# Mutating a nanobody against a Clostridium cation transporter

The target is a cation transporter from Clostridium, possibly a single domain of it.

Target sequence: MENLKKHIFKHFAKVKVVHSMPGRLRLKLVNTSNIPEEYSYYIKYLKDALCILPGIDKVKFNHVIGTILIEYNVDKVYEEKILGWIDTIIKVGADNFQLIKDYGENNLQYVVDTLEQQLKDVVHKI

Starting nanobody, numbered sequentially along the chain: DVQLVESGGGLVQPGGSLRLSCAASGFIKYIRAMGWFRQAPGKEREFIGAIDRTIDFTYYAISERGRFTISRDNSKNTLYLQMNSLRPEDTAVYYCAATTWFFALIYDEDYYQYWGQGTLVTVSS

A model of the two together, with the target as the first chain:
């Protein structure tokens, strides 16, 4: 169980900040040259999860270089809160790994609805 | 880049104590975790403990809990390892490590990007 969780996180948890300025935060997916084609289709749900945090205006993914650009309203949210939200998104995914494994291919909407509700339940606590 | 420099190693008698320091410098703003590992001669590197800086929480290897304490000084960007009741089997090179990746597996050396050169601790009668 622990080794399987560790294996999955080698593909998803290696994200780092590469550039930050007011209103723009750029992240790099460390292993992006080998993103499996099936995971690209989950990018929409990642964008949706990020946008649950009030003040995030746009999320852009560059498939060629594997970067995520977050544009945000500096009057509504600040960098540290966005970083904490990213941590929260990753933690919710990790805590629900068995749900994702069991239902991700045959009932994706159930997984998405469950994770989205958990994120909405915690967003105002950050 | 991040640079890590350990200090405080040396020779100590069984039952003694040492305090190791790890000074971090360079682009340290986005460090999310720092930890201590050690490698005894002929053995694989093993986890001692780490601080998750995002939640200010410290994790220890179960076998080392109670004798070793990890602390930090944010004003100096320094991580400490206080080692008490030292035994000959604690003889090893002690390494400081750091990562800027989101959600590191704290005990897994593969998730640490930056490593110091190590400091030798010798515990002998």
């Amino acid at each position: 169980m622990e080794n399987l969780k560790k294996h999955i996180f080698k593909h998803f948890a290696k994200v780092k900040v590469v550039h930050s300025m007011p209103g723009r935060l750029r992240l790099k997916l460390v292993n992006t040259s080998n993103i499996p084609e099936e995971y690209s289709y989950y990018i929409k749900y990642l964008k949706d999860a990020l946008c649950i945090l009030p003040g995030i205006d746009k999320v852009k993914f560059n498939h060629v270089i594997g970067t995520i650009l977050i544009e945000y309203n500096v009057d509504k949210v600040y960098e540290e809160k966005i970083l904490g939200w990213i941590d929260t998104i990753i933690k919710v995914g990790a805590d629900n790994f068995q749900l994702i494994k069991d239902y991700g291919e045959n009932n994706l909407q159930y997984v998405v609805d469950t994770l989205e509700q958990q994120l909405k339940d915690v967003v105002h606590k950050i | 880049d991040v640079q890590l420099v350990e200090s405080g190693g040396g020779l100590v008698q069984p039952g003694g104590s040492l305090r190791l320091s790890c000074a971090a410098s360079g682009f340290i703003k986005y460090i999310r975790a720092m930890g201590w590992f050690r490698q005894a001669p002929g053995k694989e590197r093993e986890f001692i403990g780490a601080i998750d800086r995002t939640i200010d929480f410290t994790y220890y290897a179960i076998s080392e809990r109670g004798r070793f304490t990890i602390s930090r000084d944010n004003s100096k960007n320094t991580l400490y390892l206080q080692m008490n009741s030292l035994r000959p089997e604690d003889t090893a090179v002690y390494y400081c490590a750091a990562t800027t990746w989101f959600f590191a597996l704290i005990y897994d050396e593969d998730y640490y990007q930056y490593w110091g050169q190590g400091t030798l601790v010798t515990v002998s009668s």

Every structure here comes from a model, and every effect on binding is predicted from those structures rather than measured.

Step 1. We begin with four mutations in the binder's CDR3 loop: F103L, I106Y, D108S and Y111D. F103 rests on target F9, I90 and A94, while I106 has no steady partner. D108 forms a salt bridge with target K6, and Y111 hydrogen-bonds to that lysine's backbone and leans on target F9. The set is computed to be unfavorable, and the variant cannot be placed reliably on the target. Losing the links to the lysine may matter, but we cannot single out one mutation.

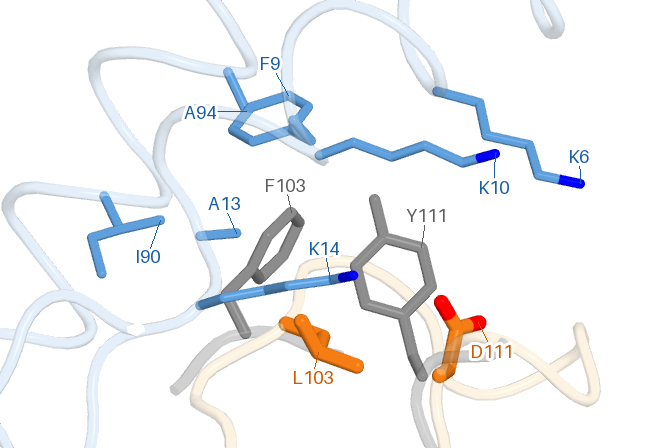
F103L and Y111D overlaid on the starting pose near target K6, F9, K14 and I90, with old side chains gray, new ones orange and target residues blue. The close-ups each come from a single predicted structure, whose polar contacts are dashed; the description keeps to bonds found in a majority of the models.

Step 2. Back on the starting design, Y111I alone replaces the tyrosine that touches target K6 and F9. This too is computed to be unfavorable, with no dependable binding geometry. Isoleucine is hydrophobic but shorter and has no polar group, so perhaps this position needs to make a polar contact.

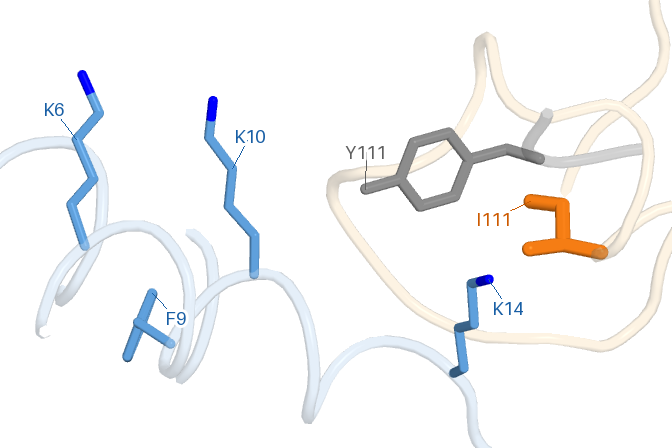
Y111I beside target K6, F9, K10 and K14.

Step 3. We turn to CDR1 for Y30H. The binder's tyrosine lies against target V17, E79 and L83 and hydrogen-bonds to the glutamate. Histidine is computed to be unfavorable, and its contacts are uncertain. Its smaller ring may be unable to cover the hydrophobic patch while also reaching the carboxylate.

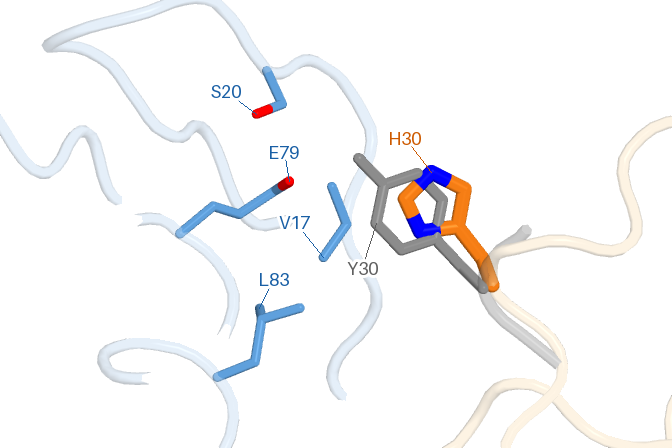
Y30H overlaid on the starting pose, with target V17, S20, E79 and L83.

Step 4. F103V shortens the CDR3 side chain that sits on target F9, I90 and A94. Compared with the running best, it is computed to be unfavorable. No clear placement emerges. Valine is short and branches next to the backbone, which could cost it reach or change the shape of the loop.

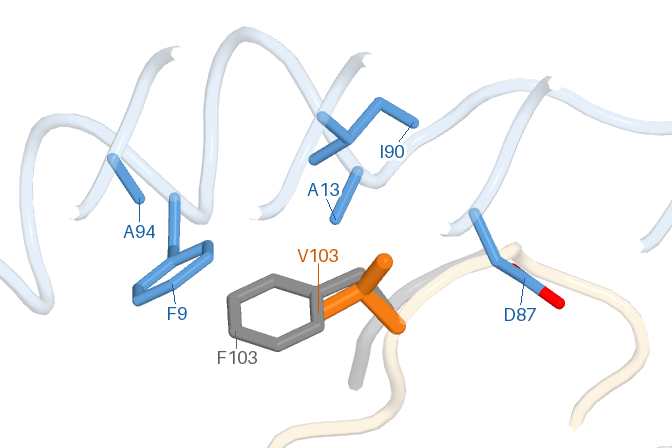
F103V among target F9, A13, I90 and A94.

Step 5. Now consider Y30Q, again at the tyrosine that meets target V17, E79 and L83. The mutation is computed to be unfavorable, and it leaves the binder's position in doubt. Glutamine can donate a hydrogen bond, so that ability alone seems insufficient here. The size and shape of tyrosine probably count too.

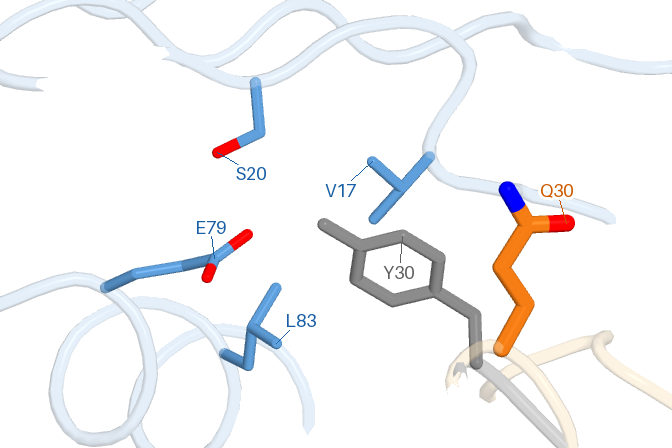
Y30Q overlaid on the starting pose near target V17, E79 and L83.

Step 6. This step combines Y30Q, T54D, F103L and D108R. Binder Y30 and F103 have the contacts we just saw, T54 in CDR2 grazes target D87, and D108 pairs with target K6. Together the mutations are computed to be unfavorable, and there is no trustworthy structure to inspect. Y30Q has already fared poorly alone. The set may also put like charges together twice, with aspartate near target D87 and arginine near target K6.

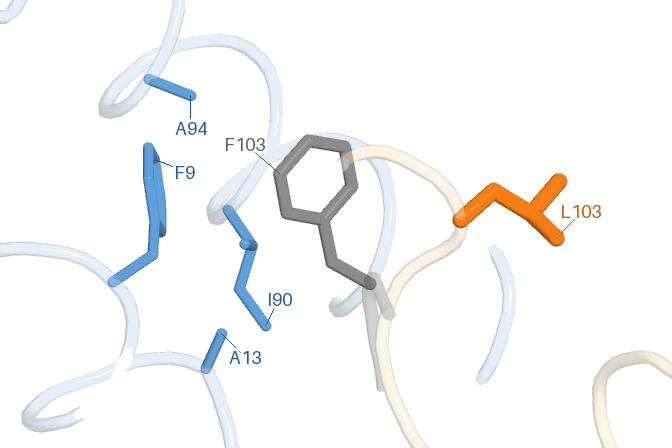
F103L overlaid on the starting pose, with target F9, A13, I90 and A94.

Step 7. F102H changes a CDR3 residue surrounded by target V15, K16, V17, L83, I86, D87 and I90. Its backbone also hydrogen-bonds to the backbone of target V15. The swap is computed to be unfavorable, so the starting design is still the running best. The new contacts are unresolved, but a smaller, polar ring plausibly suits this largely hydrophobic groove between strand and helix less well.

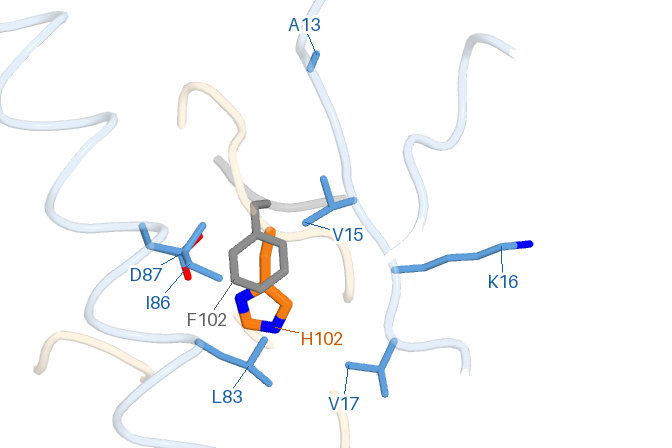
F102H amid target V15, V17, L83, I86 and D87.

Step 8. I55T alters a CDR2 residue that makes no lasting contact with the target. It is computed to be favorable, and we carry it forward as the running best. Threonine has no steady partner either, and elsewhere binder F103 loses touch with target A94. The contacts do not explain this gain.

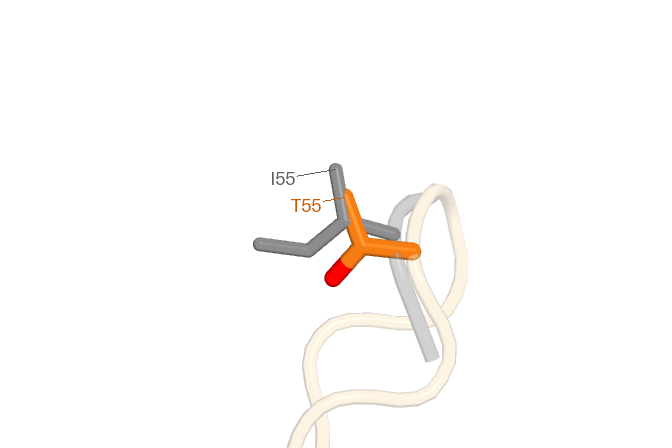
I55T, with no target residue close enough to be drawn.

Step 9. Next come Y30F, T54V, F103L and D110S. Binder Y30 is the tyrosine that hydrogen-bonds to target E79. In the running best, T54 has no regular contact, F103 rests on target I90, and D110 brushes target K14. This combination is computed to be strongly unfavorable, and the model finds no convincing arrangement for it. Phenylalanine lacks the tyrosine hydroxyl, which is one possible cause among the four changes.

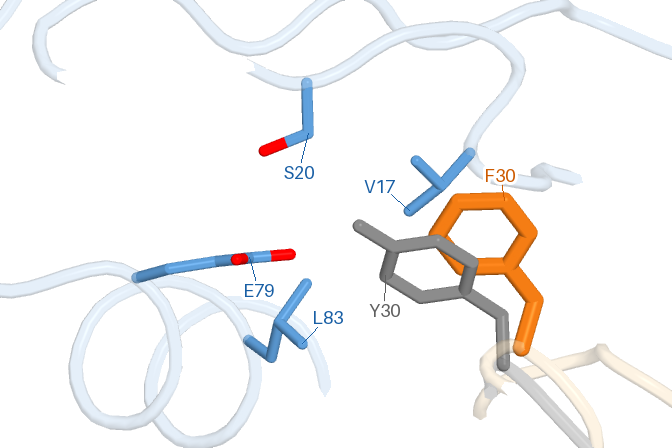
Y30F overlaid on the earlier pose, with target V17, S20, E79 and L83.

Step 10. W101Y exchanges one aromatic residue for another in CDR3, where the tryptophan lies against target K14 and V30. The effect is computed to be roughly neutral, and the running best keeps tryptophan. Tyrosine holds both contacts and also touches target K16. A single ring appears to be enough for this surface.

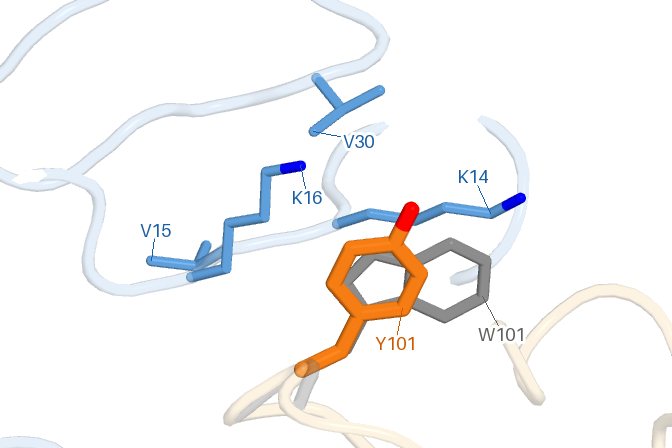
W101Y against target K14, V15, K16 and V30.

Step 11. One residue earlier, T100W replaces a threonine that only skims target V15 and K16. Tryptophan here is computed to be highly unfavorable. We have no reliable view of its contacts, but so large a ring may crowd the target's strand or distort CDR3 close to binder F102.

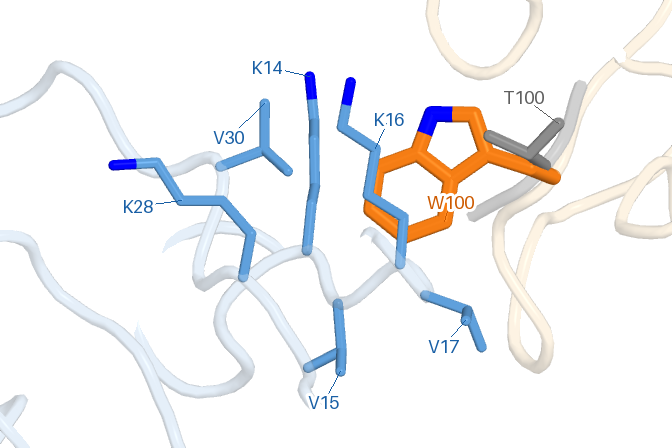
T100W overlaid on the earlier pose near target K14, V15, K16 and V17.

Step 12. L105D puts a charge into CDR3. The leucine touches target K6 in the starting design, though it has no consistent partner in the running best. By a wide margin, the mutation is computed to be unfavorable, and the binder's placement becomes uncertain. Direct contacts offer no explanation. The leucine might support the loop's conformation in a way aspartate cannot.

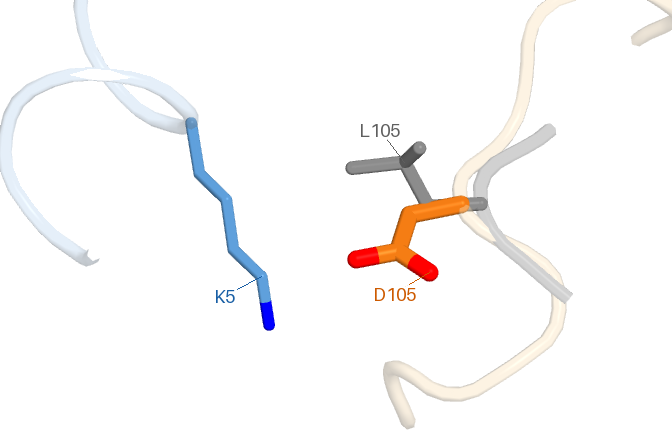
L105D overlaid on the earlier pose, with target K5.

Step 13. Here we have D52T in CDR2, along with W101Y, A104L and Y111D in CDR3. Binder D52 and A104 have no steady contacts, W101 sits on target K14 and V30, and Y111 by now only grazes target F9. The set is computed to be favorable, and all four mutations enter the running best. The binder shifts on the target. Its L104 meets target I90 and A94, D111 forms a salt bridge with target K14, and Y101 covers target K14, K16 and V30. Binder R32 and R53 gain salt bridges to target E80, and R32 also reaches target L83, while F102 lets go of target K16 and V17. The added hydrophobic contact and charge pairs plausibly help, although only W101Y has been tested alone, with little effect. Notice that Y111D is also in the unfavorable set of step 1, so a group's result is no verdict on each member.

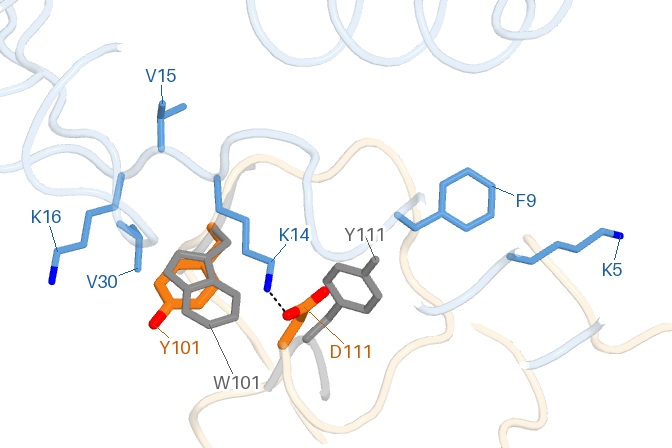
W101Y and Y111D with target F9, K14, K16 and V30.

Step 14. F103L now appears on its own. In the shifted arrangement, the binder's phenylalanine lies against target K14. The change is computed to be strongly favorable and gives us a new running best. Leucine keeps the same partner, while contacts change over in CDR2. Binder T54 moves its hydrogen bond from target D87 to E80, T55 touches target G84 and hydrogen-bonds to target D87, and R53 loses its salt bridge to target E80. The smaller side chain may let the binder settle better along the helix. The earlier sets containing F103L have other mutations and begin from a different geometry, and either could account for their results.

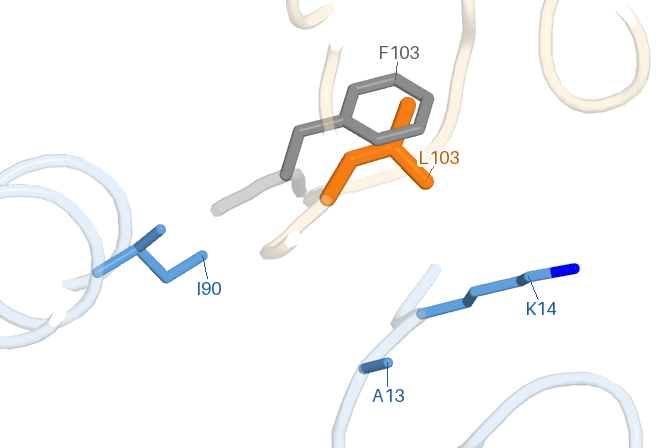
F103L beside target A13, K14 and I90.

Step 15. Y59H changes a CDR2 tyrosine that leans on target K91. It is computed to be about neutral, and we do not carry it forward. Histidine makes no steady contact. Binder R53 regains target E80, T54 returns to target D87, and T55 loses the contacts it gains in step 14. These exchanges may offset one another, and the tyrosine's contact seems dispensable.

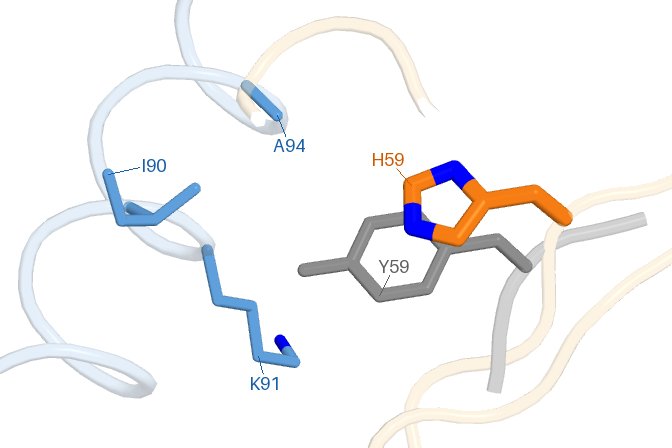
Y59H near target I90, K91 and A94.

The best design overall is the one from step 14, carrying D52T, I55T, W101Y, F103L, A104L and Y111D. It is computed to be far more favorable than the start, and its interface is predicted with confidence.

Final sequence: DVQLVESGGGLVQPGGSLRLSCAASGFIKYIRAMGWFRQAPGKEREFIGAITRTTDFTYYAISERGRFTISRDNSKNTLYLQMNSLRPEDTAVYYCAATTYFLLLIYDEDDYQYWGQGTLVTVSS

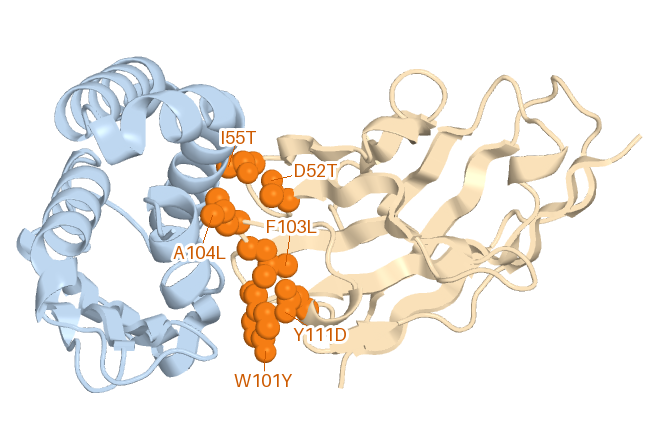
The final complex, with the target pale blue, the binder pale orange and side chains that differ from the start shown as orange spheres.

So what does this target want? The predictions favor a hydrophobic CDR3 built around F102, which fits against target V15, L83, I86, D87 and I90. Backbone hydrogen bonds join binder F102 to target V15 and binder L104 to target A13. Position 101 accepts tyrosine or tryptophan over target V30. In the final geometry, leucine is preferred to phenylalanine at 103, the leucines at 104 and 105 cover target F9, and aspartate at 111 pairs with target K14.

Along the target's acidic helix, the favored design offers positive charges and hydrogen-bond donors. Binder K29 and Y30 engage target E79, R32 bridges target E80 and D87, and the threonines at 54 and 55 hydrogen-bond to those same two acids. Binder F57 adds an aromatic surface against target D87, T88 and K91.

The predictions argue against histidine or glutamine at binder position 30, histidine at 102, tryptophan at 100 and aspartate at 105. In the starting design they also disfavor valine at 103 and isoleucine at 111. Both positions change partners when the binder shifts, so a mutation discarded as part of a group can be worth testing again alone.